# Nanobody variants against ribosome-binding factor A

The target is bacterial ribosome-binding factor A.

Target sequence: MQGKRTERVASLLQMELGTLILELIKDPRLGFVTVMHVKITPDLKSAVVFISVMGDKKKKEETLKVLERAAGFLQHEVGLAIKMRYTPKLQFELDDSLDKDFEIGQVMRKIEEKDKPA

Starting nanobody, numbered sequentially along the chain: EVKLVESGGGLVQPGGSLRLSCAASGFTSPILRMGWYRQTPGKQRDLVADIRLDGTTGYGDSVKGRFTISRDNTKNTVYLQMNSLKPEDTAVYYCAAASRGSYGKPYWGQGTQVTVSS

Backbone model:
């Protein structure tokens, strides 16, 4: 269970990592990455970053490898962005819940308005 | 209101060419990454090509050498020149864009159909 401080740090990490991955990771094999949520230890030393990647299994695995190789760089950059003295070590994990939510959202939108998602 | 509007899809014979355009409006911060994904029924969206604000590009393996992505930052428009089209390029092509203000989360257009058939 995260306290108020860890929840705020997790939210900041989610937002800033999403932007930093978009801006700074230039590998052409990296797909569009959404940071779904972040779990952080109470001592703020470690964080698991759950990501969703659009694409097939191979694209998801390639993207995960790119991010794992860049984890130290991203740790440094996010520490600068949110001005933390001690930035958590980052570990990336795949989370396919956005893919499932997207599919459900498509069905619900078609039922209600017969339109595609914006 | 963020909107992405695709155009340029249609029916074309094998070996033919098409040029897709996607005009983005409503973004309040620079669009850091724009791109094209495609989807056939029953499959997930796959990366076709993307381009970042600094001009860095990426391509899916199946389209390298045949497709060229470009962007006009003054019009917030991304283009996909598709040459040497094959029946397997038949799909709905979706435009995607992400900005700093969206914290890396992409916005999607409604899609444009490309059909390659005799």
């Amino acid at each position: 269970m995260q306290g108020k401080r860890t929840e705020r740090v997790a939210s900041l990490l989610q937002m800033e990592l999403g932007t930093l991955i978009l801006e700074l990771i230039k590998d052409p094999r990296l797909g569009f990455v959404t940071v779904m949520h972040v779990k952080i230890t109470p001592d703020l030393k470690s964080a698991v970053v759950f990501i969703s990647v659009m694409g097939d299994k191979k694209k998801k695995e390639e993207t995960l490898k790119v991010l794992e190789r860049a984890a130290g760089f991203l740790q440094h950059e996010v520490g600068l962005a949110i001005k933390m003295r001690y930035t958590p070590k980052l570990q990336f994990e795949l989370d396919d819940s956005l893919d499932k939510d997207f599919e459900i959202g498509q069905v619900m939108r078609k039922i209600e308005e017969k339109d595609k998602p914006a | 209101e963020v909107k992405l509007v695709e155009s340029g899809g249609g029916l074309v014979q094998p070996g033919g060419s098409l040029r897709l355009s996607c005009a983005a409006s409503g973004f309040t911060s620079p669009i850091l990454r724009m791109g094209w994904y495609r989807q056939t029924p029953g499959k997930q969206r796959d990366l076709v090509a993307d381009i970042r604000l600094d001009g860095t590009t990426g391509y899916g393996d199946s389209v390298k050498g045949r497709f060229t992505i470009s962007r006009d930052n003054t019009k917030n428009t991304v283009y996909l020149q598709m040459n040497s089209l094959k029946p397997e390029d038949t799909a709905v092509y979706y435009c995607a864009a992400a900005s700093r203000g969206s914290y890396g989360k992409p916005y999607w257009g409604q899609g444009t159909q490309v059909t390659v058939s005799s």

All structures here are computed, and each mutation's effect is inferred from how a prediction rates the interface, not from measurement.

## 1. P106L

P106, in the nanobody's CDR3, rests against target F32. Replacing it with leucine is predicted to diminish binding, so the starting sequence remains the working design. The variant cannot be placed reliably on the target. Proline's ring restricts the backbone, and that stiffness may help hold the loop against F32.

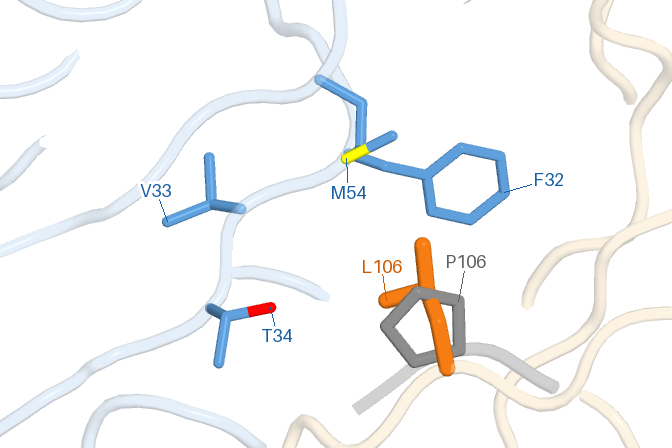
P106L near target F32, V33, T34 and M54, with the old side chain gray, the new one orange and target residues blue. Dashes in these pictures mark polar contacts in a single prediction; the description keeps to bonds found in a majority of the models.

## 2. R33I+Y103A

R33 in CDR1 lies against target L22 and F32 and hydrogen-bonds to the backbone of L30 and G31. Y103 in CDR3 touches target M15. Together the mutations are predicted to boost binding greatly, and this becomes the working design.

The nanobody shifts its pose. I33 sits on target L22, G31 and F32, while A103 meets target Q14, M15 and V35, forming a main-chain hydrogen bond with the V35 backbone. Binder D50 now reaches F32, and binder R52 gains L22 and the L30 backbone, though R52 no longer packs against K26, nor binder A98 against L22. Isoleucine plausibly suits this hydrophobic patch, and alanine may let the backbones approach, but their contributions cannot be separated.

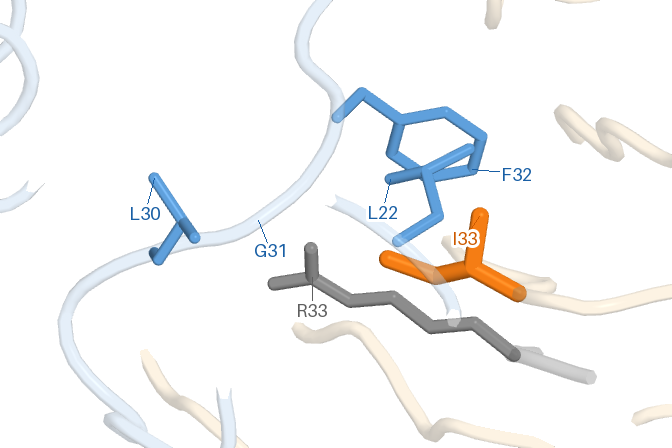
R33I among target L22, L30, G31 and F32.

## 3. L32W

Tryptophan replaces a CDR1 leucine that contacts target T19 and L22. Predicted binding diminishes sharply. W32 lies against target E23 instead, and binder D50, R52 and A103 lose their packing with F32, L22 and V35, respectively. The indole is probably too large for the leucine's place.

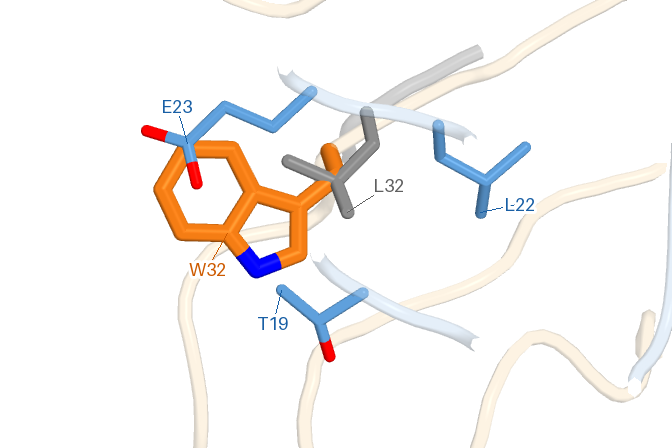
L32W beside target T19, L22 and E23.

## 4. P106T

The CDR3 proline on target F32 becomes threonine. This is predicted to diminish binding. T106 still touches F32, and the binder's G101 backbone gains a hydrogen bond to target T19. However, binder D50 leaves F32, R52 leaves target L22, and binder D46 approaches the like-charged target D56. As with leucine, the loss of proline's backbone constraint is a plausible cause.

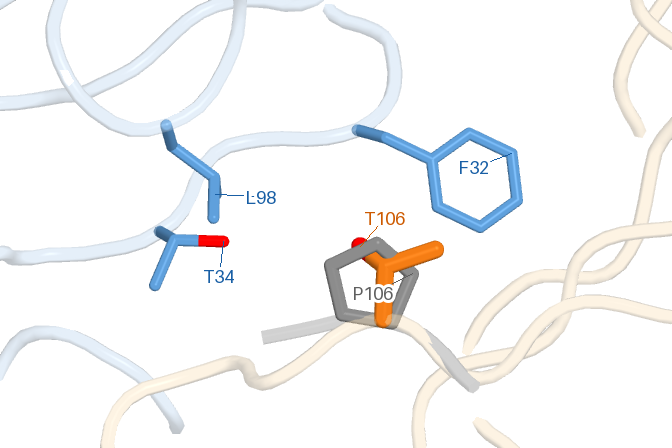
P106T with target F32, T34 and L98.

## 5. G58D

G58 in CDR2 only grazes target P28. An aspartate here is predicted to diminish binding considerably. D58 forms a salt bridge with target K59, but the binder loses the packing of D50 on F32 and R52 on L22. The new charge pair apparently cannot make up for disturbing the hydrophobic center.

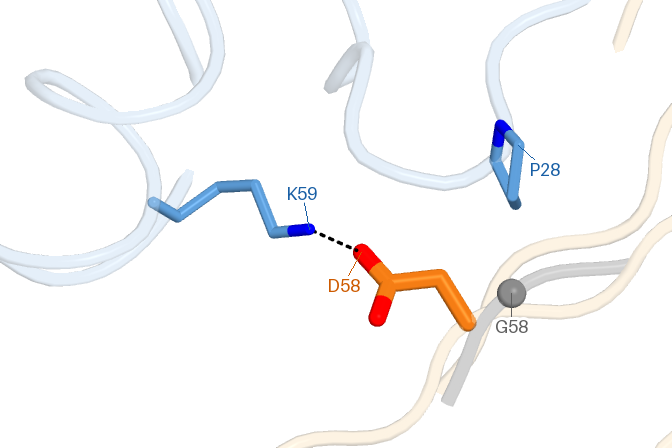
G58D near target P28 and K59.

## 6. R100N+P106N

Both positions are in CDR3: R100 lies along target T19 and forms a salt bridge with E23, while P106 contacts target F32. With asparagine at each, predicted binding diminishes steeply. No dependable pose emerges. The variant gives up both a positive charge and a backbone constraint, and either could matter.

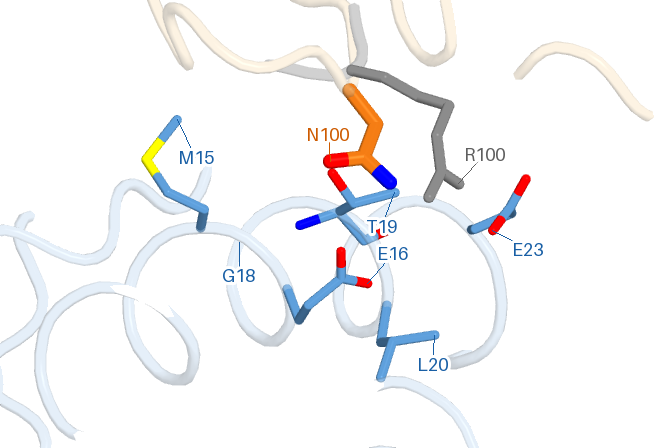
R100N laid onto the working design's pose, near target M15, T19 and E23.

## 7. G58Y+A98I

Binder G58 brushes target P28, and A98 in CDR3 sits against target F32. The pair is predicted to diminish binding severely. The complex is too uncertain to read contacts from. Both mutations add bulk where the working design has very little, so crowding is a reasonable guess.

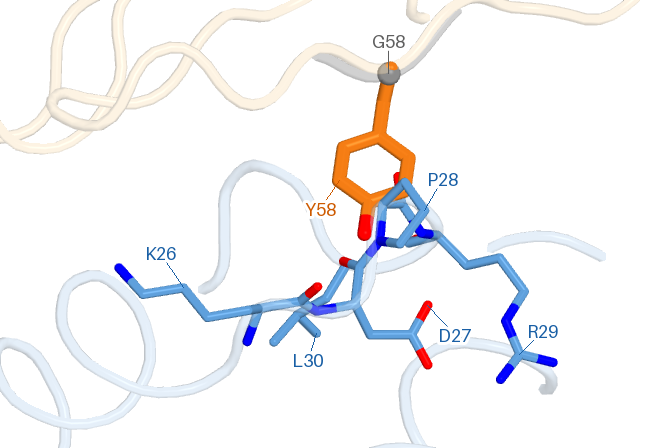
G58Y superimposed on the working design's pose, beside the target loop from K26 to L30.

## 8. L32M+A103L

Binder L32 touches target T19 and L22, while A103 nestles against target Q14, M15 and V35 and bonds to the V35 backbone. The prediction is for much diminished binding, with no trustworthy placement of the nanobody. Leucine at 103 might hold the backbones apart, although the methionine could also be responsible.

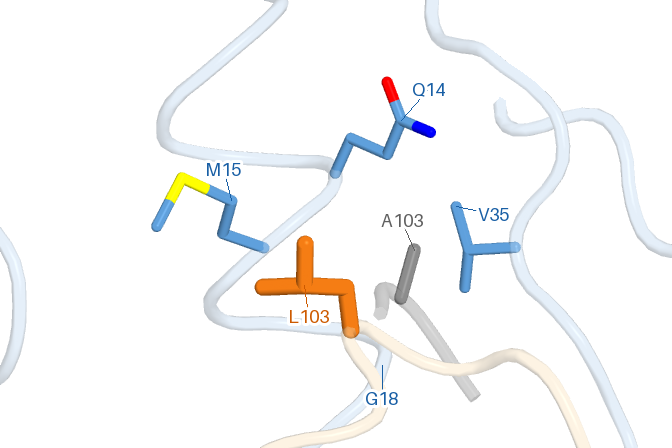
A103L with target Q14, M15, G18 and V35.

## 9. R52I+R100Y

R52 in CDR2 hydrogen-bonds to the target backbone at L22, I25 and L30 and leans on L22. Binder R100 contacts target T19 and pairs with E23. Exchanging both arginines is predicted to diminish binding greatly. The pose is unresolved, but isoleucine's side chain cannot donate hydrogen bonds and tyrosine cannot form the salt bridge, so either loss may contribute.

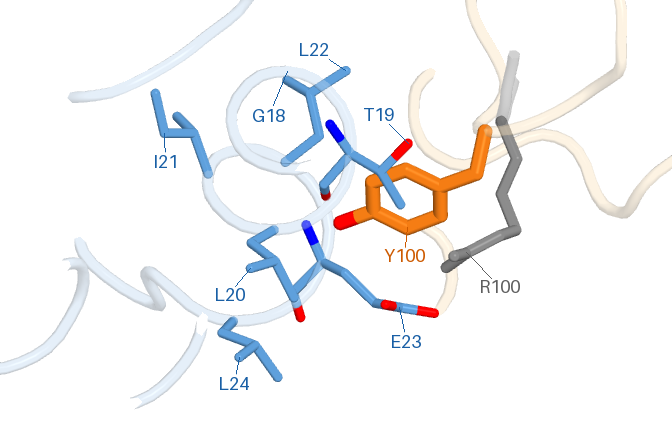
R100Y laid onto the working design's pose, alongside target T19, L22 and E23.

## 10. I33P+T56L

Binder I33 covers target L22, G31 and F32, whereas T56 in CDR2 has no consistent partner. Modelled binding diminishes by a wide margin. P33 keeps L22 and F32 but misses G31, L56 only skims target K26 and D27, and the salt bridge from binder D61 to target K58 disappears. Proline may fill the patch less well or distort CDR1, though its effect is not isolated.

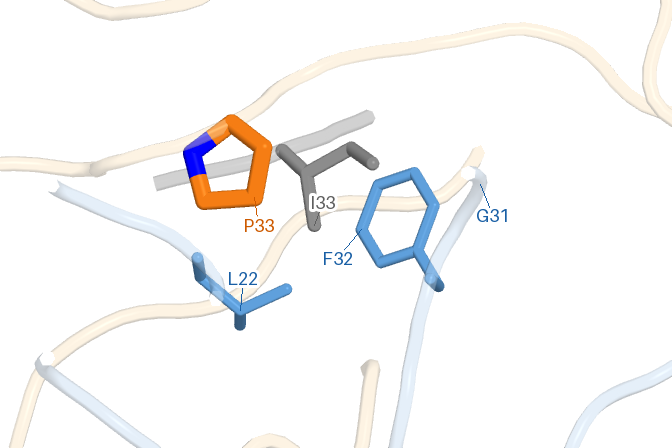
I33P against target L22, G31 and F32.

## 11. A96W

A96, at the base of CDR3, touches target F32. Tryptophan in its place is predicted to diminish binding heavily. W96 contacts F32 too, but binder Y37 and D50 lose that ring and I33 loses target G31, while framework R45 picks up target D99. One large side chain seems to displace others that surrounded F32.

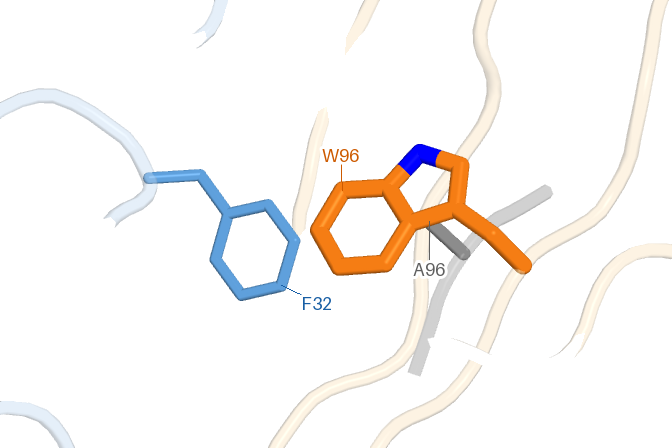
A96W next to target F32.

## 12. I33Y

Tyrosine replaces the CDR1 isoleucine lying on target L22, G31 and F32. Binding is predicted to be greatly diminished. The pose shifts, with Y33 retaining L22 and F32 but not G31. Binder G101 gains a backbone hydrogen bond to target T19, but binder R45, D50 and R52 lose their packing on F102, F32 and L22, respectively. The site appears to prefer isoleucine's compact, branched shape.

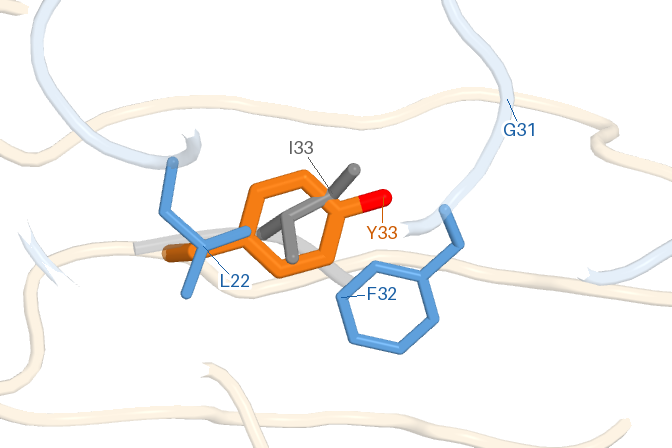
I33Y with target L22, G31 and F32.

## 13. A103H+G104V

These CDR3 neighbors run along a target strand: A103 bonds to the V35 backbone and touches Q14, M15 and V35, and the G104 backbone bonds to T34. The mutations are predicted to diminish binding substantially.

H103 touches and hydrogen-bonds to Q14 but gives up M15 and V35. V104 keeps the T34 bond and reaches target L22. Elsewhere, binder I33 loses G31, and R52 loses its L22 packing and its bond to I25. Added bulk probably prevents the loop from seating closely.

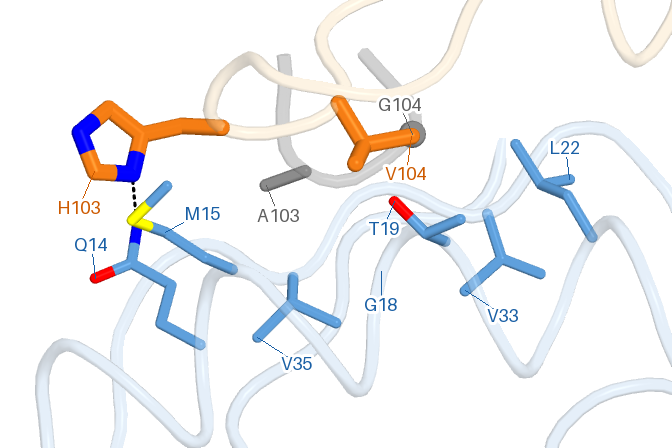
A103H+G104V near target Q14, M15, L22 and V35.

## 14. R52K

Binder R52 rests on target L22 and bonds to the backbone of L22, I25 and L30. Lysine is predicted to boost binding, and R52K joins the working design. K52 hydrogen-bonds to the target backbone at I25, D27 and L30 and lies against L30. The charge is unchanged, so the gain is probably geometric: a compact ammonium group may fit among this loop's carbonyls better than a broad, flat guanidinium.

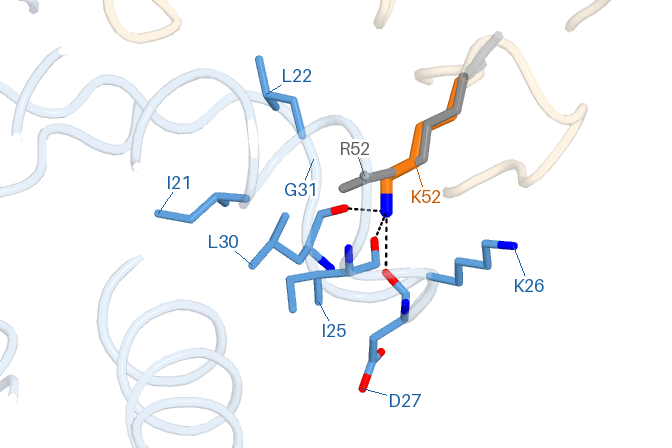
R52K beside target L22, I25, D27 and L30.

## 15. A98R+R100I

Binder A98 contacts target F32, and R100 engages target T19 and E23. This variant's predicted binding is sharply diminished, and it settles into no reliable pose. Arginine at 98 may crowd F32, while isoleucine at 100 removes the charge that paired with E23.

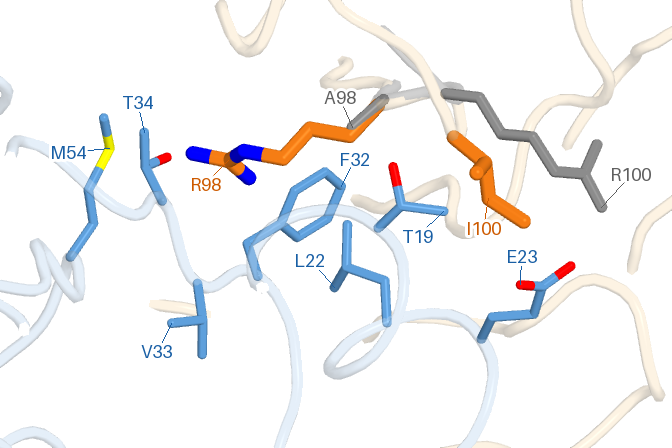
A98R+R100I overlaid on the working design's pose, with target T19, E23 and F32.

## 16. G58S+G104S

Binder G58 lightly touches target P28, and the backbone of G104 bonds to target T34. Serine at both is predicted to diminish binding greatly. S58 makes only glancing contact with target P28 and K59, and S104 loses the hydrogen bond, merely brushing Q14, T34 and V35. Binder I33, D50 and A103 also slip off G31, F32 and Q14, respectively. At least one site may need glycine's small size or backbone freedom.

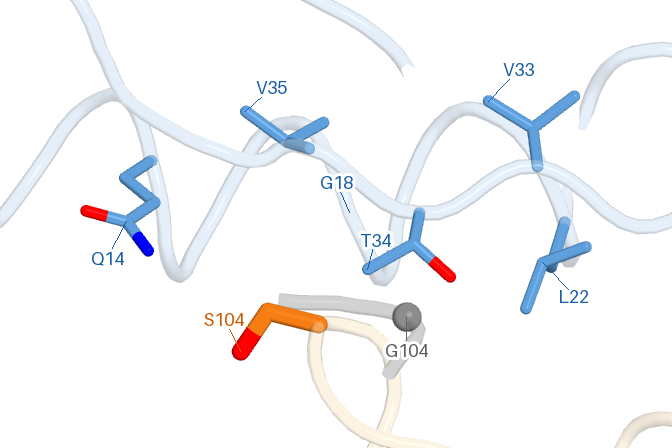
G104S near target Q14, T34 and V35.

## 17. I31P+T57I

I31 in CDR1 has no lasting contact with the target, and T57 in CDR2 just grazes target P28. The pair is predicted to boost binding, and both mutations are carried forward. P31 still has no steady partner and I57 still only grazes P28, so the contacts do not explain the gain. An effect on loop shape is possible.

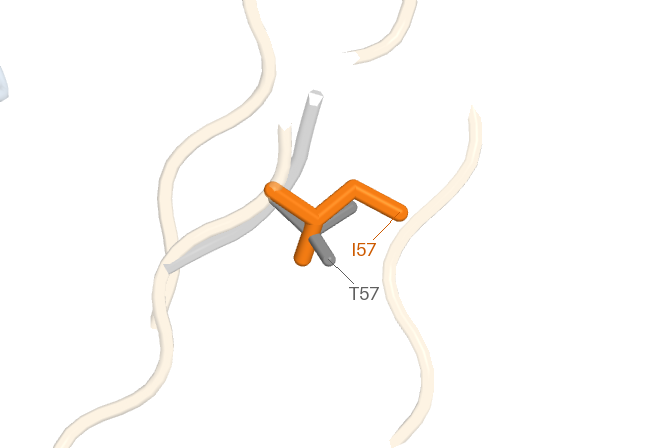
T57I, with no target residue close enough to be drawn.

## 18. D54W+A98V

D54 in CDR2 lies against target K26, and binder A98 against target F32. These mutations are predicted to diminish binding severely, leaving the working design unchanged. There is no credible pose to inspect. Tryptophan removes a negative charge beside a lysine, and valine adds bulk beside F32; either might be costly.

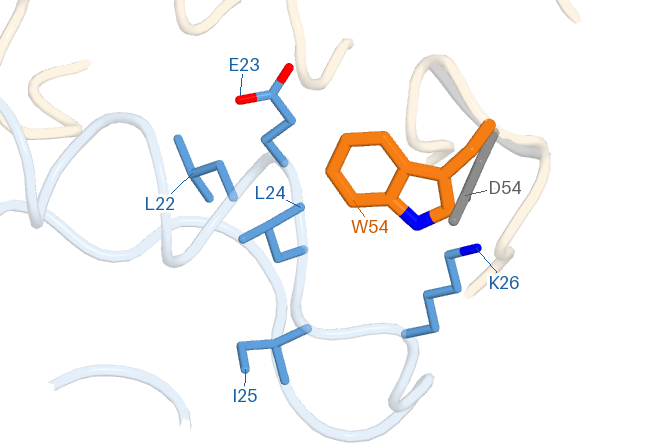
D54W laid onto the working design's pose, near target E23, I25 and K26.

## The best design and what the target wants

The best design carries I31P+R33I+R52K+T57I+Y103A. Its interface is confidently modelled, and it is predicted to bind far better than the start.

Final sequence: EVKLVESGGGLVQPGGSLRLSCAASGFTSPPLIMGWYRQTPGKQRDLVADIKLDGTIGYGDSVKGRFTISRDNTKNTVYLQMNSLKPEDTAVYYCAAASRGSAGKPYWGQGTQVTVSS

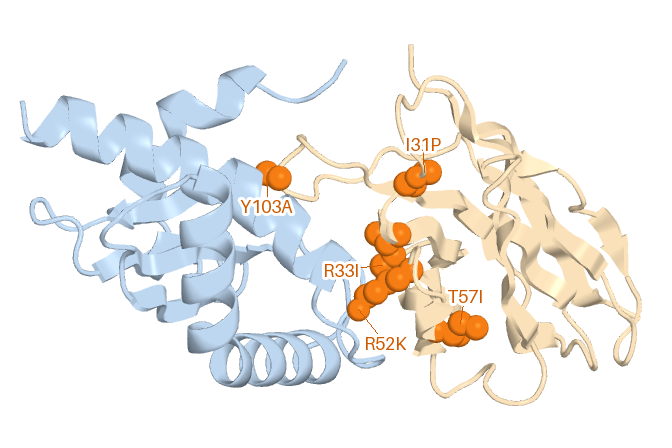
The whole final complex, with the target pale blue, the nanobody pale orange and side chains that differ from the start as orange spheres.

The predictions favor a close fit around target F32 and L22. Binder I33, Y37, D50, A96, A98 and P106 share F32, L32 and I33 cover L22, and framework Y37 and W108 meet target M54. Medium aliphatic side chains are preferred at binder positions 32 and 33, alanine at 96 and proline at 106. Alanine probably suits 98 too, though it changes only alongside other mutations.

Around this center, the predictions reward hydrogen bonds to the target's backbone. Lysine at binder position 52 suits the loop from I25 to L30, and small residues at 103 and 104 appear to let CDR3 lie along target T34 and V35. Binder R100 and D61 supply salt bridges to target E23 and K58, and binder D54 sits by K26, although none is tested alone. Glycine remains the favored residue at binder position 58, and P31 and I57 are supported only as a pair.

The predictions argue against large aromatics at binder positions 32, 33 and 96, and against gaining a peripheral salt bridge or hydrogen bond at the expense of central packing. Loss of the contact between binder D50 and target F32 is a recurring sign of a poorer predicted fit.